# Side-chain swaps in a minibinder against a Bacillota amidase

An exposed β-strand poses a particular chemical problem: its backbone offers hydrogen bonds in a fixed geometry, while the surrounding side chains mix hydrophobic surface with charge. The site examined here, on an N-acetylmuramoyl-L-alanine amidase from a Bacillota bacterium, placed such a strand beside a helix and polar loops.

Target sequence, possibly a single domain of the enzyme: MYEGKNGVIGIEPKYIIIHHSLTKHGKVVDWNAIRDYHMKEQGWKDIGYHYGIERIGEKYAILTGRAENETGAHTSQNKMNFQSLGICMVGNFDLTRPPEPAFKLLVDLCIGLCRKYDIPVENIKAHRDYASYKTCPGKMFPMAELGEEVRKRV

Starting 63-residue binder: MKLTKKDKENLKTIFFLLDLMKDSGKIKLKVYKGKKYIDGEDRIAIIRLKRKKFAKALKKIVN

Modelled complex:
């Protein structure tokens, strides 16, 4: 058994947890910076999320992190690291809603994951649903719209 | 090459993301700085492959 926030293989995800990368000062902390922080400052063997979404040039990217059957390091409450997939939307969505192309990409990703693992749409959750002292994935992030859009197409 | 469990997981992720990206125009599977990506007109998937031996073999096939 591997201690700390390093991953363990063998999970079957039951939830999807949405996060954003946080900065109050207008700085967007991108996927590579998050990975460096998790690995270099926290000492983890890998970034804590399973997927990221960020703008790279003129395109919107899905970036892979931990394997889907590996525990995450993104939500410590309710044993969510052991039963969920963590998706990080790069941006500060306390300030704005996500750009429409990024949101649509997230919807498509959630649809795919819900179908793959038989995850009910109701189990697509905000980080703040388990860490109520936080605003993550942002006060302006449209969690209800996400659920509605996924429900239409599952 | 005999596929390990990690290689099978890589392949599952690749096919999952290919299906997700299928409506993004022409799709290209590329390797960039040790990463594999699926490049479309308005979207891109950047896939980190586990196991260097598998990543090297896949690069030969797709490049």
């Amino acid at each position: 058994m591997y201690e700390g926030k390093n991953g363990v293989i063998g999970i079957e995800p039951k939830y999807i947890i949405i996060h954003h990368s946080l900065t109050k000062h207008g700085k967007v902390v991108d996927w590579n910076a998050i990975r460096d922080y998790h690995m270099k400052e926290q000492g983890w063997k890998d970034i804590g999320y399973h997927y990221g979404i960020e703008r790279i040039g003129e395109k919107y990217a899905i970036l892979t992190g931990r394997a889907e059957n590996e525990t995450g390091a993104h939500t410590s409450q309710n044993k969510m690291n052991f039963q969920s997939l963590g998706i990080c939307m790069v941006g500060n969505f306390d300030l704005t809603r996500p750009p429409e192309p990024a949101f649509k990409l997230l919807v498509d990703l959630c649809i795919g994951l819900c179908r793959k693992y038989d995850i009910p749409v109701e189990n697509i959750k905000a980080h703040r649903d388990y860490a109520s002292y936080k605003t993550c994935p942002g006060k302006m992030f449209p969690m209800a719209e996400l659920g509605e859009e996924v429900r239409k197409r599952v | 090459m005999k596929l390990t469990k990690k290689d099978k997981e890589n392949l599952k992720t690749i096919f999952f993301l290919l299906d997700l990206m299928k409506d993004s125009g022409k799709i290209k599977l590329k390797v960039y700085k040790g990463k594999k990506y699926i490049d479309g007109e308005d979207r891109i998937a950047i896939i980190r492959l586990k196991r260097k031996k598998f990543a090297k073999a896949l690069k030969k096939i797709v490049n």

All structures and changes in binding were computed, and none was confirmed by measurement.

In the starting model, the binder's third strand paired with target Y60, I62 and T64, while its first helix covered target Y51, I62, L109 and L113. Each design was made from the running best, initially this starting binder. Residues belong to the binder unless assigned to the target.

## The paired strand and its flanks

Design 1 combined D39→N and E41→K. D39 had formed a salt bridge with target K59, which E41, in a loop, only grazed. The swaps likely made a far looser binder than the running best. No reliable bound arrangement emerged. Removing negative charge and adding a lysine near target K59 may have turned attraction into repulsion.

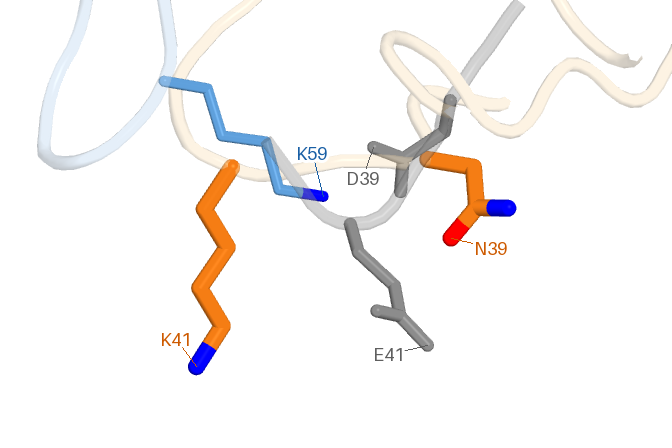
D39→N and E41→K near target K59, overlaid on the earlier pose, with old side chains gray, new ones orange and target residues blue. Here and below, any dashes link polar atoms that lie close in one sampled model; only those that persist from model to model count as bonds in the text.

Design 2 carried E41→L, I44→T and I47→M. E41 had skirted target K59. In the third strand, I44 had paired with the backbone of target Y60 and I62 and touched target A61, while I47 rested on target T64. The set amounted to a large predicted downgrade to binding. The binder could not be placed with confidence. A smaller, more polar residue 44 may have been unfavorable, although no swap was isolated.

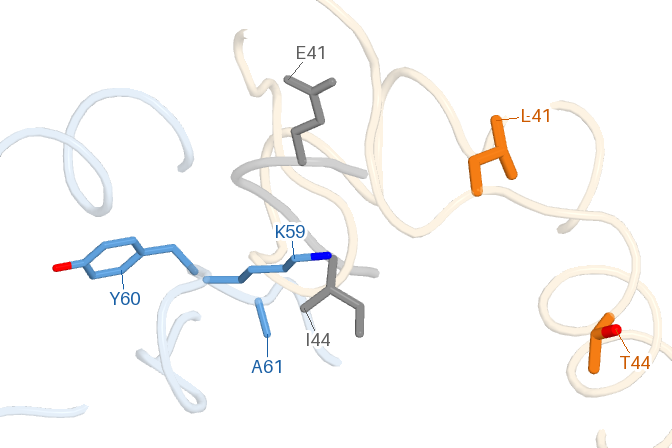
I44→T and E41→L, overlaid on the earlier pose, with target K59, Y60 and A61.

Design 3 introduced L20→H and R48→S. Helical L20 had lain against target I62, D108 and L109. R48, in the third strand, had bridged to target D46 and bonded through its backbone to target T64, close to the like-charged target R35. The pair was predicted to reduce affinity sharply. The resulting complex was uncertain, but polar histidine plausibly suited the largely hydrophobic patch poorly.

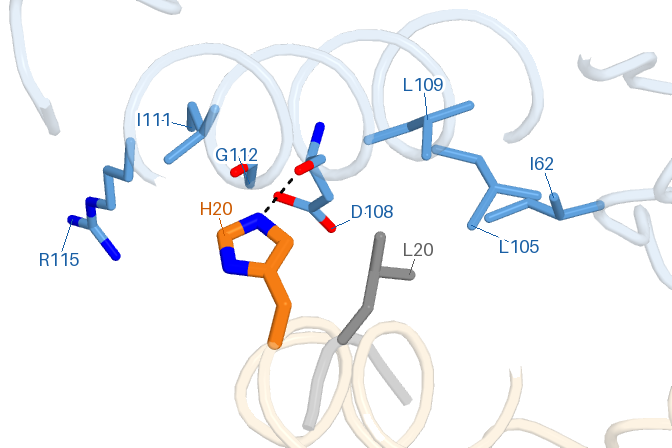
L20→H among target residues including I62, L105, D108 and L109.

In design 4, the binder was altered by D42→L and R48→K. Loop residue D42 had shared a backbone hydrogen bond with target Y60, and R48 had engaged target D46 and T64. The modelled grip was greatly loosened. No dependable structure was obtained, so the cause remained unclear, particularly as lysine preserved the charge at position 48.

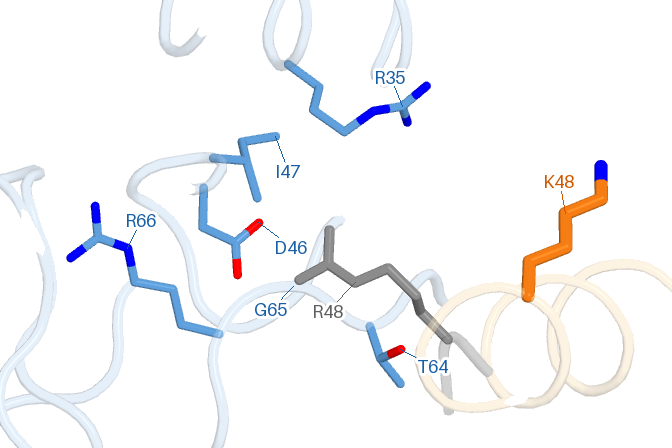
R48→K, overlaid on the earlier pose, near target R35, D46 and T64.

## The helix start and the strand's surroundings

Design 5 placed K6→E and E9→Q in the first helix, where K6 had no persistent partner and E9 brushed target N69. The variant behaved computationally as an improved binder and became the running best. Q9 settled against target N69, E6 remained free, and D42 lost its backbone bond to target Y60. Either the closer contact or the changed helix charge could have helped.

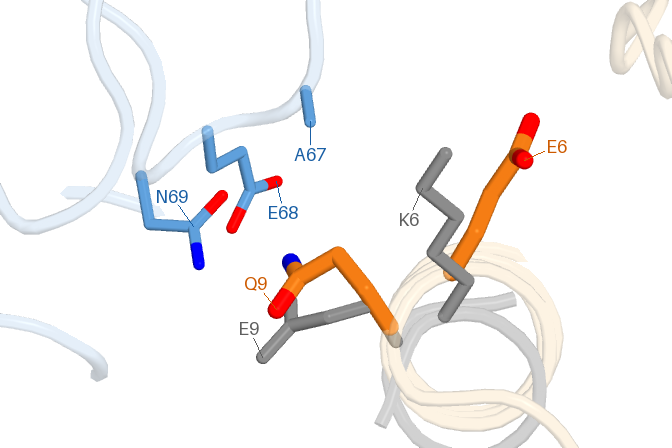
E9→Q and K6→E with target A67, E68 and N69.

Design 6 paired Q9→E with A45→S. Q9 had leaned on target N69, and A45, in the third strand, had scarcely reached target I62. The swaps likely made the binder much looser than the running best. Both new residues made only glancing contact. D39 lost its salt bridge to target K59, while the E41 backbone gained a hydrogen bond to that lysine. A hydroxyl beside hydrophobic target I62 may have been costly.

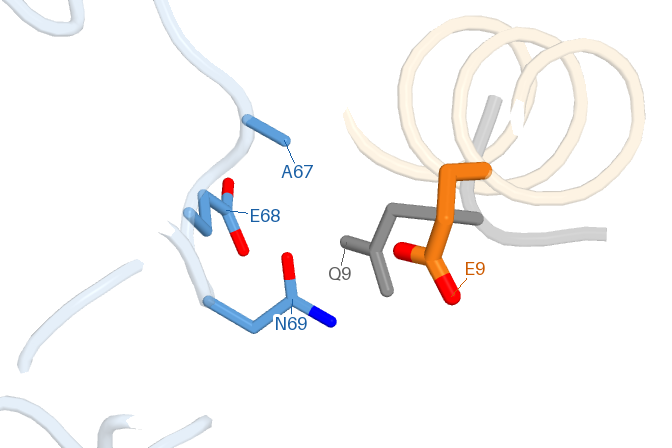
Q9→E beside target A67, E68 and N69.

Design 7 carried K5→Y and D39→E. Helical K5 had lacked a lasting contact, whereas D39, in the second strand, had bridged to target K59. The pair was a predicted upgrade to binding, and both swaps were carried forward. E39 kept the bridge, and Y5 lightly touched target I9 and N69. Elsewhere, L20 gained contact with target I62, and K50 lost its bridge to target D46. R48 bonded to the backbone of target T64 and G65 and no longer lay close to target R35. The benefit may have come from this broader resettling.

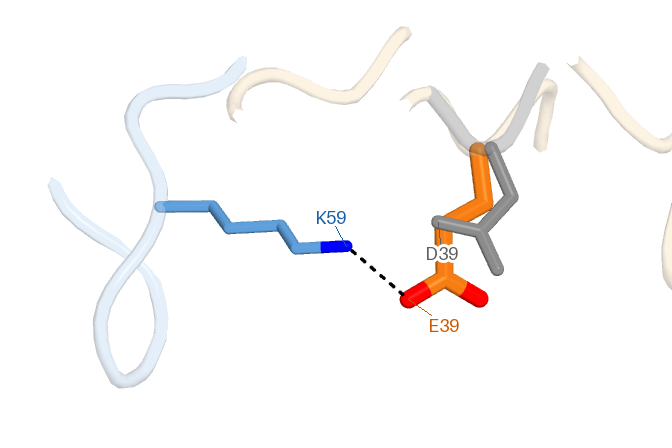
D39→E beside target K59.

Design 8 introduced E41→P and A45→V, at residues that had only skimmed target K59 and I62, respectively. Compared with the running best, it was predicted to reduce affinity greatly. V45 pressed against target I62, but L17 lost that contact. R48 also lost its bond to the backbone of target T64, although K50 regained target D46. Valine may have displaced L17, and proline may have strained the loop.

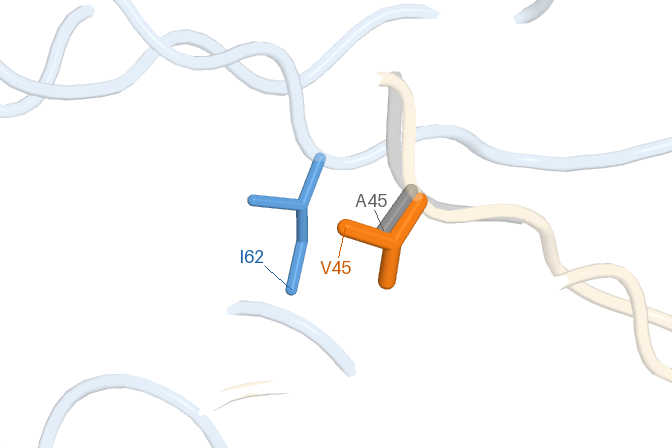
A45→V beside target I62.

In design 9, the binder was altered by Q9→E and A45→V. In the running best, these residues had made marginal contact with target N69 and I62, respectively. The computed grip was loosened. E9 stayed peripheral, and K35 approached the like-charged target R35. V45 again met target I62, from which both L17 and L20 withdrew. This recurrence suggested that bulk at position 45 competed with the helix for the same surface.

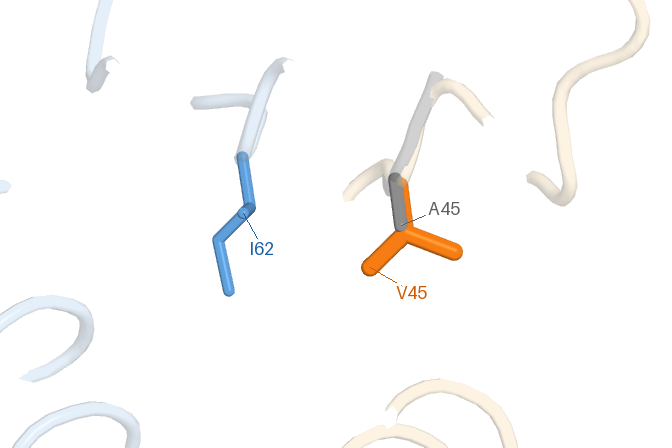
A45→V with target I62.

Design 10 combined Q9→E, K36→L and K50→R. Q9 had grazed target N69, while neither K36 in the second strand nor K50 in a loop had a steady partner. The variant behaved as an improved binder in the prediction and became the running best. R50 bridged to target D46 and bonded to the backbone of target G65, while R48 lost its bond to the backbone of target T64. E9 remained marginal and L36 unengaged. Arginine's reach and hydrogen-bonding capacity offered one explanation, but its contribution was not isolated.

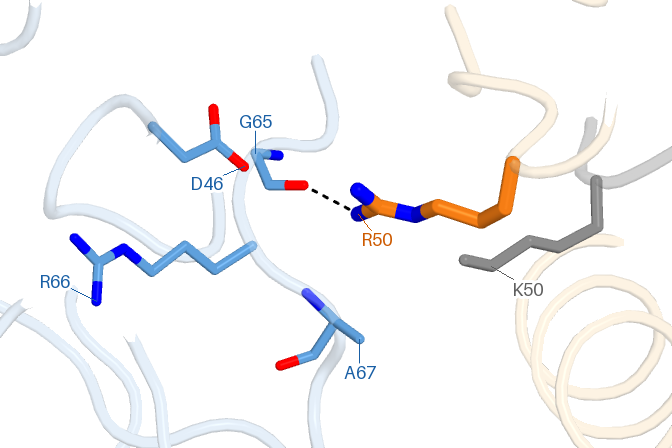
K50→R with target D46, G65, R66 and A67.

## The charged rim and the hydrophobic center

Design 11 carried Y5→T and R48→N. Y5 had by then formed a hydrogen bond to target N69, and R48 had engaged target D46, T64 and G65 near target R35. The swaps likely left the binder neither tighter nor looser, and were not retained. T5 lost contact, N48 kept only the backbone bond to target T64, and K35 neared target R35. Arginine's attractions may have been partly offset by repulsion. This tolerance also cast suspicion on the accompanying swaps in designs 3 and 4.

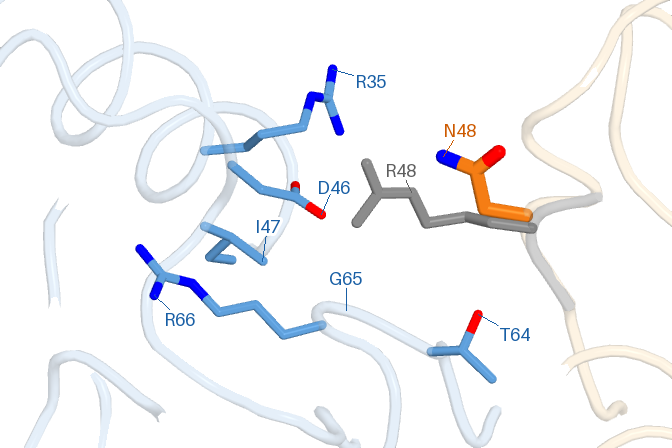
R48→N near target R35, D46, T64 and G65.

Design 12 introduced L20→Y and I44→V. L20 had contacted target I62, D108 and L109, and the I44 side chain had covered target K59 and A61. The pair was a predicted downgrade to binding. Y20 kept leucine's partners and also reached target L105, bonding to its backbone. V44 preserved strand pairing but left target K59, against which E39 now rested, and L17 lost target I62. Crowding by tyrosine or reduced coverage by valine could have outweighed the added contacts.

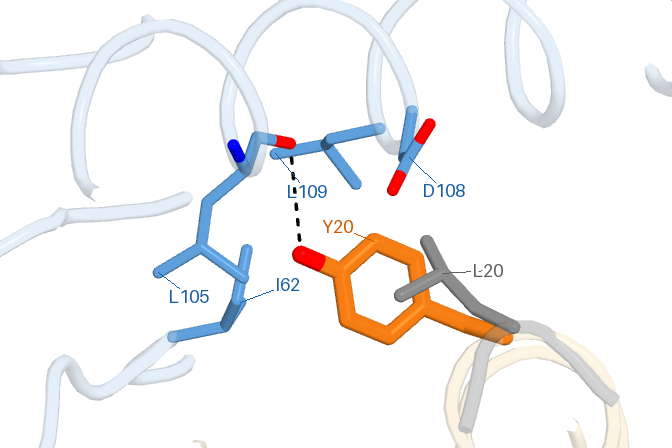
L20→Y among target I62, L105, D108 and L109.

Design 13 combined E9→N, I44→N and R50→D. E9 had brushed target N69, I44 had paired with target Y60 and I62, and R50 had held target D46 and G65. The set was predicted to reduce affinity severely. N9 bonded to target N69 and D50 bridged to target R35, but N44 lost the backbone pairing and E39 its bridge to target K59. Asparagine, a poor strand former, probably disrupted more than the new polar contacts could repay.

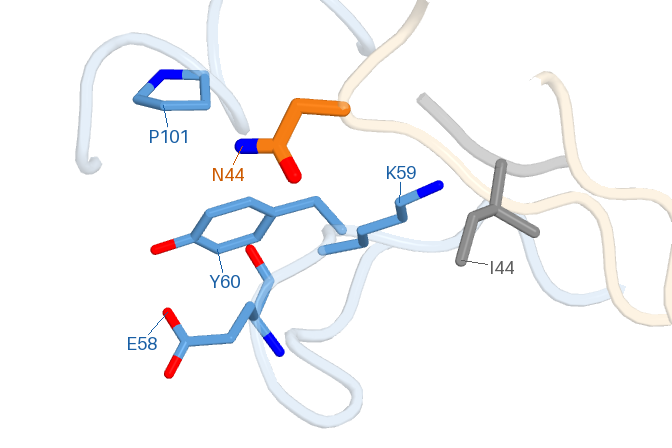
I44→N near target E58, K59, Y60 and P101, with the old binder overlaid on the new pose.

In design 14, the binder was altered by E41→D, R43→E and R50→V. E41 had skimmed target K59, strand residue R43 had touched target L105 and bridged to target D108, and R50 had engaged target D46 and G65. The modelled grip stayed about as it was, and the running best stood. D41 remained marginal, E43 kept only target L105, and V50 disengaged. D42 regained its backbone bond to target Y60, which may have compensated, or the exposed salt bridges may have contributed little.

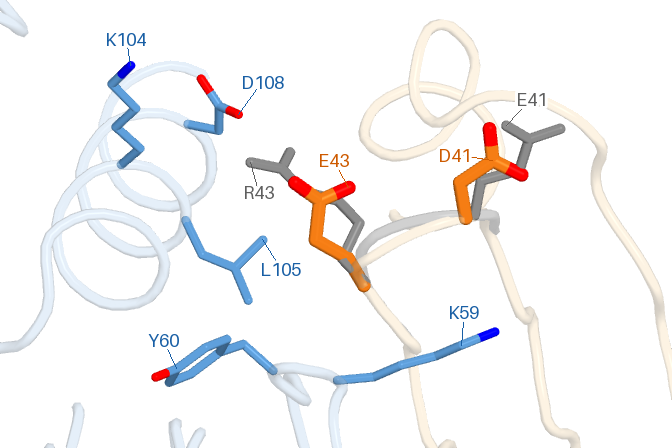
R43→E and E41→D with target K59, Y60, K104, L105 and D108.

Design 15 carried E39→D and R50→M, at residues that had bridged to target K59 and D46, respectively. The variant behaved computationally as roughly equivalent to the running best and was not adopted. D39 kept its bridge, M50 found no stable partner, and I44 lost contact with target K59. Either acid apparently served at position 39, and the R50 contacts seemed insufficient to explain design 10.

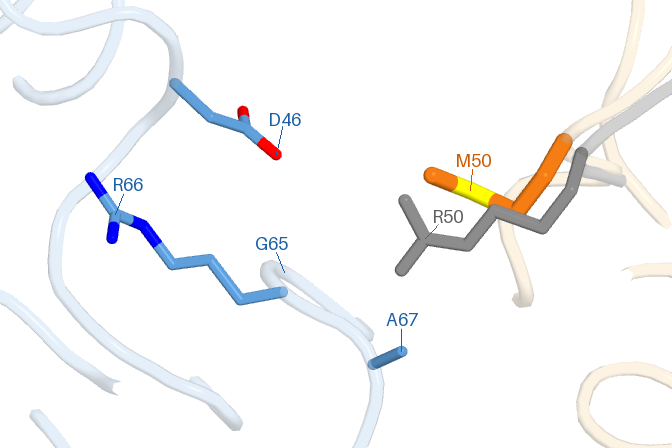
R50→M near target D46, G65, R66 and A67.

Design 16 placed F16→H and L17→Y in the first helix. F16 had spread across target L109, G112, L113 and K116, and L17 had rested on target Y51 and I62. The swaps likely made a far looser binder. H16 retained only target G112, whereas Y17 kept its partners and added target L109. Among other shifts, L20 lost target L109 and Y5 its bond to target N69. Lost hydrophobic coverage and crowding by tyrosine were both plausible causes.

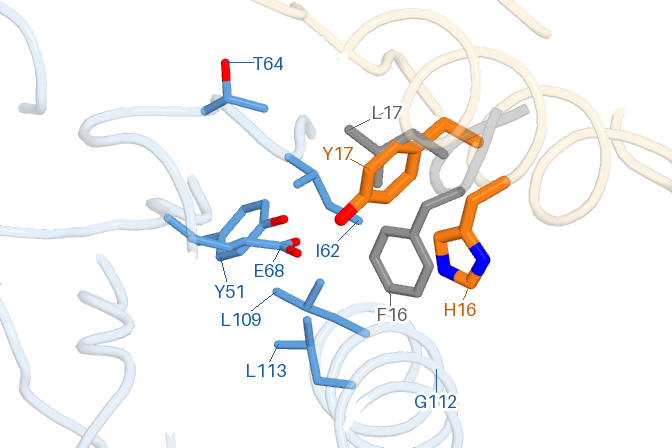
F16→H and L17→Y among target residues including Y51, I62, L109, G112 and L113.

## The whole interface

Design 10 was the overall best, with a confidently modelled interface and far stronger predicted binding than the start. It carried K5→Y, K6→E, K36→L, D39→E and K50→R, position 9 having returned to glutamate.

Final sequence: MKLTYEDKENLKTIFFLLDLMKDSGKIKLKVYKGKLYIEGEDRIAIIRLRRKKFAKALKKIVN

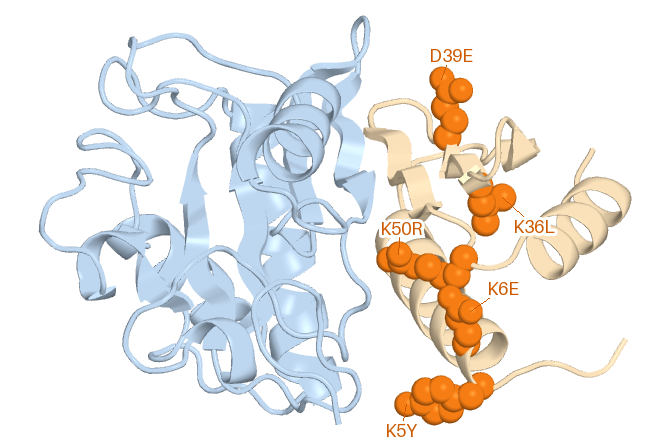
The final complex, with the target pale blue, the binder pale orange and side chains that differ from the start as orange spheres.

Because swaps always came in groups, preferences at single positions remained inferences. The predictions favored isoleucines at positions 44 and 46, paired along the target strand from Y60 to T64, with I47 alongside. They also favored hydrophobic F16, L17 and L20 over the patch around target I62 and L109, a small alanine at position 45, and an acid at position 39 facing target K59. Rim positions 43, 48 and 50 could lose their salt bridges in some combinations without a clear predicted penalty. The predictions disfavored designs with polar or smaller residues at position 44, serine or valine at 45, histidine or tyrosine on the helix's hydrophobic face, or reversed charge near target K59.